# Minibinder substitutions at the BACK domain of Kelch-like protein 15

The binder covers a mostly helical surface on the BACK domain of human Kelch-like protein 15, where aliphatic and aromatic side chains lie among charged ones. It is a 71-residue minibinder that meets this surface with its first and third helices.

Target sequence: CAEIMRLLDDFGVNIEGVREKLDTFLLDNFVPLMSRPDFLSYLSFEKLMSYLDNDHLSRFPEIELYEAVQSWLRHDRRRWRHTDTIIQNIRFCLMTPTSVFEKVK

Starting binder sequence: MSRRMRQELIDLLIEAFEVSAANISDPEIKRRLRSLLRMVRRIDEGGEENDEVESRLMEFILIYLDIIDNL

Here is the predicted structure of the unmutated complex.
Amino acid sequence: CAEIMRLLDDFGVNIEGVREKLDTFLLDNFVPLMSRPDFLSYLSFEKLMSYLDNDHLSRFPEIELYEAVQSWLRHDRRRWRHTDTIIQNIRFCLMTPTSVFEKVK
Amino acid sequence: MSRRMRQELIDLLIEAFEVSAANISDPEIKRRLRSLLRMVRRIDEGGEENDEVESRLMEFILIYLDIIDNL
Repeated sequence: CAEIMRLLDDFGVNIEGVREKLDTFLLDNFVPLMSRPDFLSYLSFEKLMSYLDNDHLSRFPEIELYEAVQSWLRHDRRRWRHTDTIIQNIRFCLMTPTSVFEKVK
Repeated sequence: MSRRMRQELIDLLIEAFEVSAANISDPEIKRRLRSLLRMVRRIDEGGEENDEVESRLMEFILIYLDIIDNL
């Protein structure tokens, strides 16, 4: 019984391992991938929010993440109802305080 | 897409399809994964570097993730 359960765990772990490698590849390339319509179609609201919570995305400048999310929203008009939720998540989790210099231009 | 990024993606897809085909018992899913494996191996052997290849590789990622999400 324990041997059978161990074999079932190994089965799931092997698949999860390759899934994690693919997810890491997508996260590492998130900003350029958000220029692709097929990727934008793939990302549901739930998947997008999951990616935005991932620490891997902190490597990208906030402005690039904002532009990528705008592309996602423009891709399908039905997504616009999520705008405030997504933008607040970006501003809260990823933004540094806006400096006075950015206002003075 | 850079040549290195494309090759990394090809290598990842081959691994994902091989591992999943070996570990999933559903014969229809196993057959689909083996078909995808043949396709990505052809791309690997051919060495073409164009927008069609990049689009096909992205399609393979998305198909794979859909398969795994619905197990």

All structures here are modeled, and every effect on binding is computed from them rather than measured. Each design applies substitutions to the running best binder, initially the starting sequence, and is compared with it.

## Helix 3 beside target Arg19 and Leu26

Design 1 makes L65F in helix 3, where the leucine rests against target Arg19 and Tyr42. The substitution is predicted to strengthen binding, and this design becomes the running best. Phe65 keeps target Arg19 and trades Tyr42 for Asp23, Leu26 and Lys47, while binder Met5 gains target Leu33. The larger ring probably spans the space between the target leucine and the long basic side chains more fully.

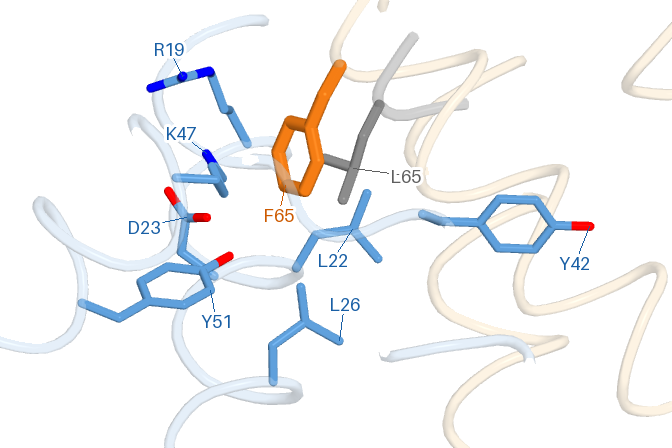
L65F with target Arg19, Asp23, Leu26, Tyr42 and Lys47, showing the old side chain in gray, the new one in orange and target residues in blue. The close-ups each come from a single predicted structure, whose polar contacts are dashed; a bond that most other predictions lack is treated as absent in the text.

Design 2 combines E8I and A16I in helix 1 with E59F and F65K in helix 3. Binder Glu8, Ala16 and Glu59 touch target Phe25, Val18 and Tyr42, respectively, and Phe65 occupies the site just described. The predicted effect is strongly negative. No reliable bound arrangement emerges, so the new contacts are unknown. A lysine between target Arg19 and Lys47 could be repelled, and isoleucine could crowd the alanine's site, but neither effect is isolated.

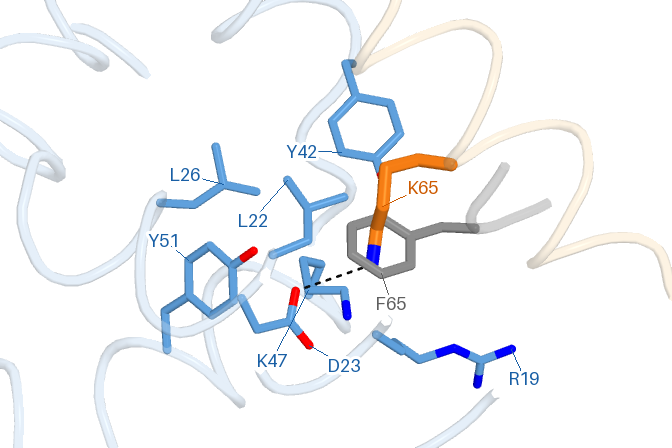
F65K with target Arg19, Leu22, Asp23, Leu26 and Lys47.

## Helix 1 from target Phe25 to Phe11

Design 3 carries M5L, E15F, E54Q and I68M. In helix 1, Met5 contacts target Phe25, Asn29 and Leu33, while Glu15 touches target Val18 and forms a salt bridge with Lys21. In helix 3, Glu54 pairs with target Arg36 and Ile68 lies against target Ile15. Together, the substitutions are predicted to weaken binding. The binder shifts, its Leu5, Gln54 and Met68 only graze the target, and Phe15 retains just the contact with target Val18. Lost charge pairing and looser packing may both contribute.

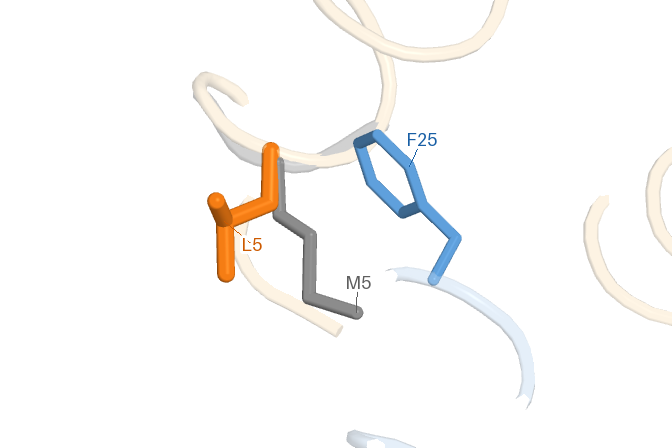
M5L beside target Phe25, with the old binder superimposed on the new pose.

Design 4 introduces M5V, L9V and S20L in helix 1 and D69Y in helix 3. Binder Met5 and Leu9 both cover target Phe25, Ser20 brushes target Ile15 and Val18, and Asp69 pairs with target Arg19. Binding is predicted to weaken greatly, and the binder cannot be placed with confidence. The short valines may fail to reach Phe25, although added bulk at position 20 or the lost charge at 69 could matter as much.

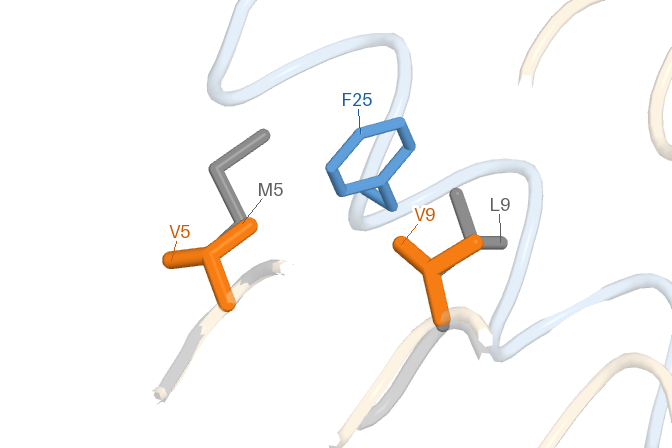
M5V and L9V with target Phe25, the old binder overlaid on the new pose.

Design 5 makes N23Q at the end of helix 1, where the asparagine contacts target Phe11 and Ile15. The predicted effect is about neutral, and the substitution is not kept. Gln23 hydrogen-bonds to the backbone of target Val13 and touches Asn14. Elsewhere, binder Phe65 loses target Asp23 and Lys47, and binder Glu8 approaches the like-charged target Asp28, which may offset the new bond.

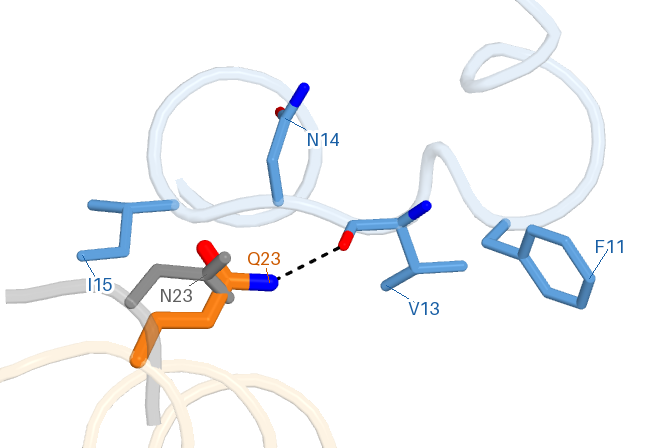
N23Q with target Phe11, Val13, Asn14 and Ile15.

## Helix 3 around target Arg36 and Tyr42

Design 6 joins E8M in helix 1 to S55R, E59G and D69E in helix 3. Binder Glu8 touches target Phe25, Ser55 skims target Arg36, Asp38 and Tyr42, Glu59 leans on that tyrosine, and Asp69 pairs with target Arg19. The predicted effect is negative. Met8 and Gly59 make no lasting contact, Arg55 remains marginal, and Glu69 pairs with target Lys47 instead. Binder Met5 also loses target Phe25 and Leu33, and binder Glu54 loses its salt bridge, suggesting a cost spread over both helices.

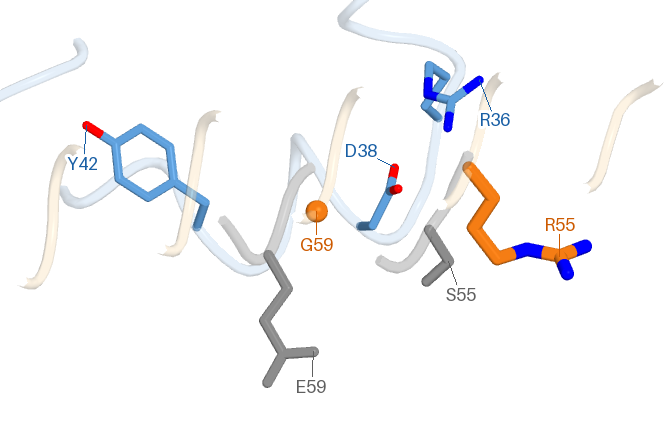
S55R and E59G with target Arg36, Asp38 and Tyr42.

Design 7 makes D51E near the start of helix 3, where the aspartate has no stable target partner. Predicted binding is essentially unchanged, so the running best stands. The longer Glu51 reaches target Arg36, and binder Phe65 exchanges target Lys47 for Tyr42. The new salt bridge may add little because binder Glu54 already pairs with that arginine.

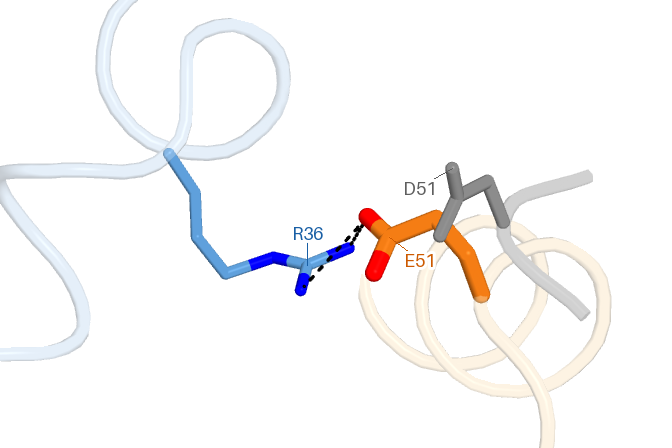
D51E beside target Arg36.

Design 8 shortens that existing partner of target Arg36 with E54D. The predicted effect is neutral, and the substitution is set aside. Asp54 preserves the salt bridge, suggesting that either acid can serve here. Binder Asn23 gains a hydrogen bond to target Asn14, while binder Met5 loses target Phe25.

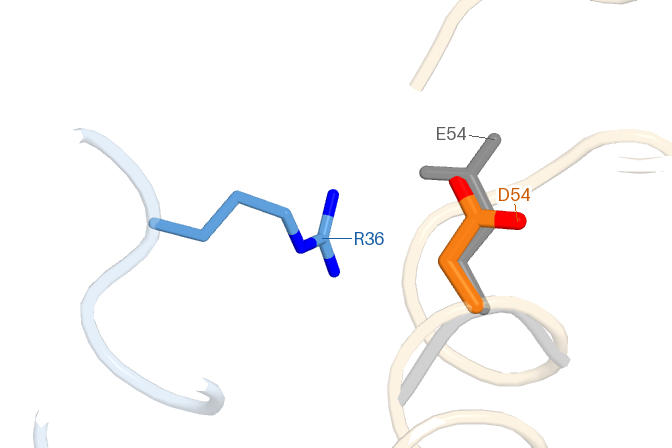
E54D beside target Arg36.

Design 9 makes I61G in the middle of helix 3, removing a side chain that contacts target Leu26. It is predicted to strengthen binding slightly and becomes the running best. Gly61 makes only glancing contact with target Leu22, but binder Leu62 gains target Phe39 and Leu43, and binder Tyr64 gains target Arg19. Glycine usually destabilizes a helix, yet removing bulk here may let its neighbors settle closer to the target.

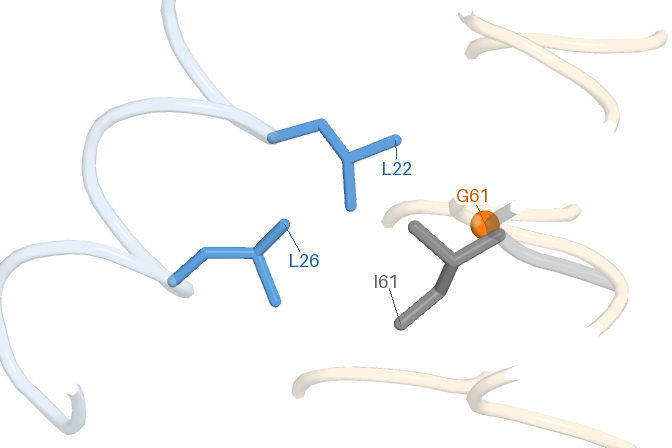
I61G with target Leu22 and Leu26.

Design 10 applies E54D with Gly61 now present and Glu54 still paired with target Arg36. There is no appreciable predicted change, and the running best is retained. Asp54 now scarcely reaches the arginine, but binder Asp51 takes over the salt bridge, so the neighboring acids appear able to cover for each other.

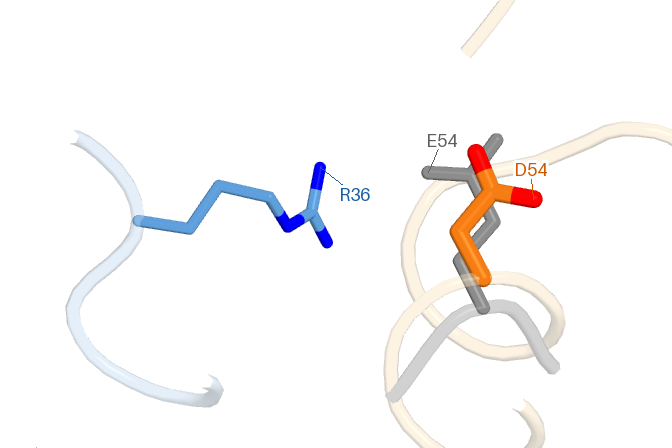
E54D and target Arg36 in close-up.

## The aromatic patches at target Phe11, Phe25 and Phe39

Design 11 combines E8R and N23F in helix 1 with L62R and Y64I in helix 3. Binder Glu8 touches target Phe25, and Asn23 touches target Phe11 and Ile15. Binder Leu62 sits against target Phe39, Tyr42 and Leu43, and Tyr64 against target Arg19 and Leu22. The set is predicted to weaken binding. Arg8 adds a salt bridge to target Asp28 and Phe23 keeps the asparagine's partners, but Arg62 retains only target Tyr42 and Ile64 has no consistent contact. Reduced hydrophobic packing plausibly outweighs the new charge pair, though the substitutions cannot be separated.

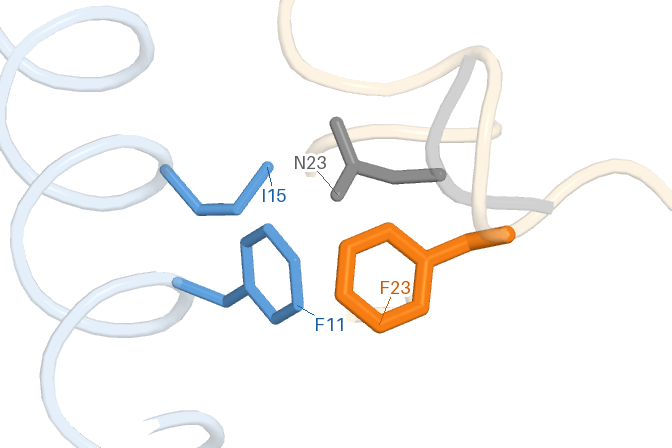
N23F with target Phe11 and Ile15, the old binder superimposed on the new pose.

Design 12 makes V19H in helix 1, where the valine contacts target Asn14 and Val18. Its predicted effect is negative. His19 keeps only Val18 of those partners, while binder Ile24 loses target Phe11 and binder Met5 loses target Leu33. The larger, more polar ring probably fits this site less well than a compact aliphatic group.

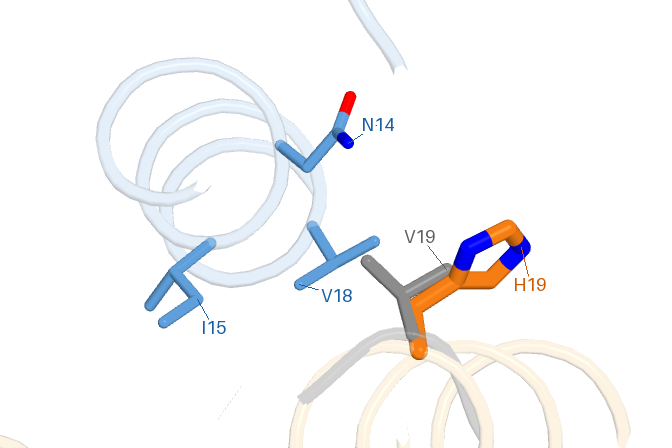
V19H with target Asn14, Ile15 and Val18.

Design 13 brings together N23Q, D51E, E54D and L62F. Beforehand, binder Asn23 touches target Phe11 and Ile15, Asp51 grazes target Arg36 and Asp38, Glu54 pairs with that arginine, and Leu62 contacts target Phe39, Tyr42 and Leu43. The predicted effect is positive, and all four substitutions enter the running best.

Phe62 keeps the leucine's partners and adds target Lys47. Glu51 pairs with target Arg36 despite lying near the like-charged Asp38, while binder Asp54 becomes peripheral and Gln23 rests on target Ile15. Fuller packing by the ring is a plausible explanation, since the other substitutions are individually neutral in earlier designs. L62F is not tested alone, however, so the gain belongs to the combination.

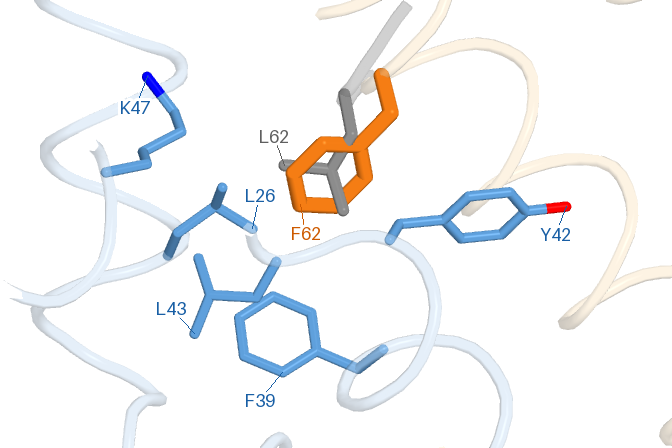
L62F with target Leu26, Phe39, Tyr42, Leu43 and Lys47.

Design 14 carries M1D, Q23L, M58W and Y64M. The binder's terminal Met1 brushes target Arg36, and Gln23 touches target Ile15. In helix 3, Met58 lies against target Asp38, Phe39 and Tyr42, and Tyr64 against target Arg19 and Leu22. This design is predicted to weaken binding sharply. The binder shifts, with Trp58 now on target Phe25, Leu33 and Arg36, and Leu23 on target Phe11 and Ile15. Asp1 and Met64 lack stable contacts, and binder Glu51 loses its salt bridge. Tryptophan may be too bulky for the methionine's site, but the loss of the tyrosine could also contribute.

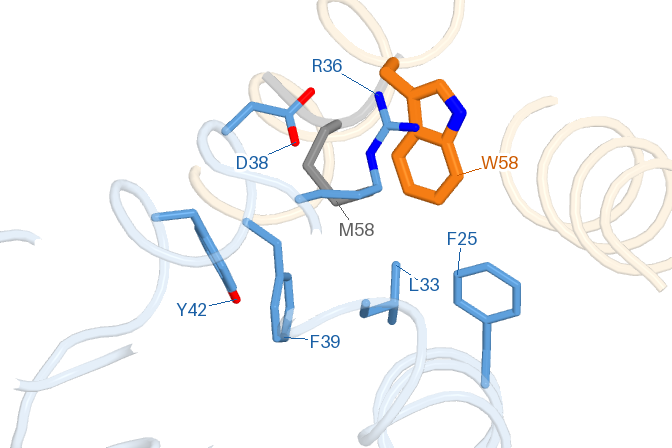
M58W with target Phe25, Leu33, Arg36, Asp38, Phe39 and Tyr42.

Design 15 makes E8T in helix 1, where the glutamate lies against target Phe25. Predicted binding stays about level, leaving the running best in place. Thr8 touches the same ring, which suggests that this contact does not need a charge.

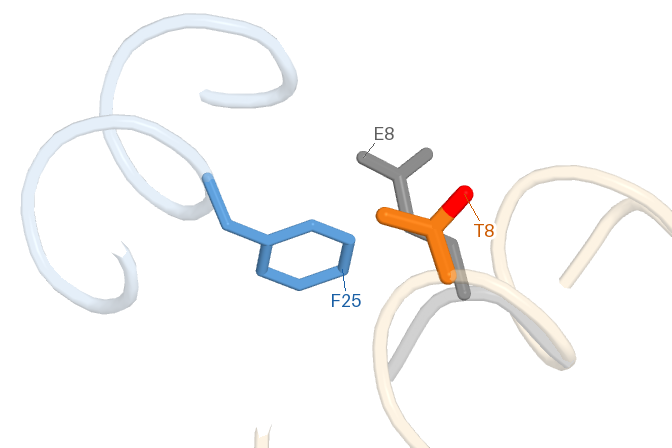
E8T beside target Phe25.

## The whole interface

Design 13 is the best overall, and its predicted binding is far stronger than that of the start. It carries N23Q, D51E, E54D, I61G, L62F and L65F.

Final binder sequence: MSRRMRQELIDLLIEAFEVSAAQISDPEIKRRLRSLLRMVRRIDEGGEENEEVDSRLMEFGFIYFDIIDNL

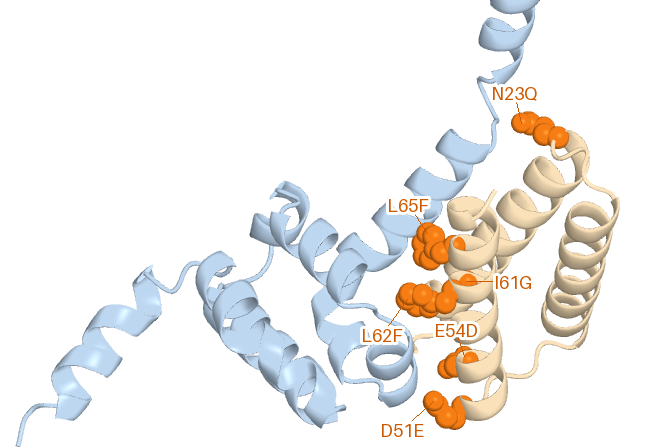
The final complex, with the target in pale blue, the binder in pale orange and side chains that differ from the start as orange spheres.

On helix 3, the predictions favor an aromatic face. Phenylalanine at 65, against target Arg19, Leu22, Asp23, Leu26 and Lys47, has the most direct support. The best design also places phenylalanine at 62 and methionine at 58 on target Phe39 and Tyr42, and tyrosine at 64 on target Arg19 and Leu22, although these positions vary only in combinations. Glycine has a slight advantage over isoleucine at 61.

On helix 1, the favored designs keep aliphatic side chains, with Met5, Leu9 and Leu12 around target Phe25 and the compact Ala16 and Val19 on target Val18. Acids complete the interface: binder Glu15 pairs with target Lys21, Asp69 with target Arg19, and position 51 or 54 with target Arg36. Position 8 accepts glutamate or threonine, and position 23 accepts either amide.

The predictions disfavor histidine at 19. With less certainty about individual causes, they also disfavor combinations that put positive charge at 62 or 65, remove the ring at 64, place tryptophan at 58, shorten the side chains at 5 and 9, or remove the acids that pair with the target's basic residues.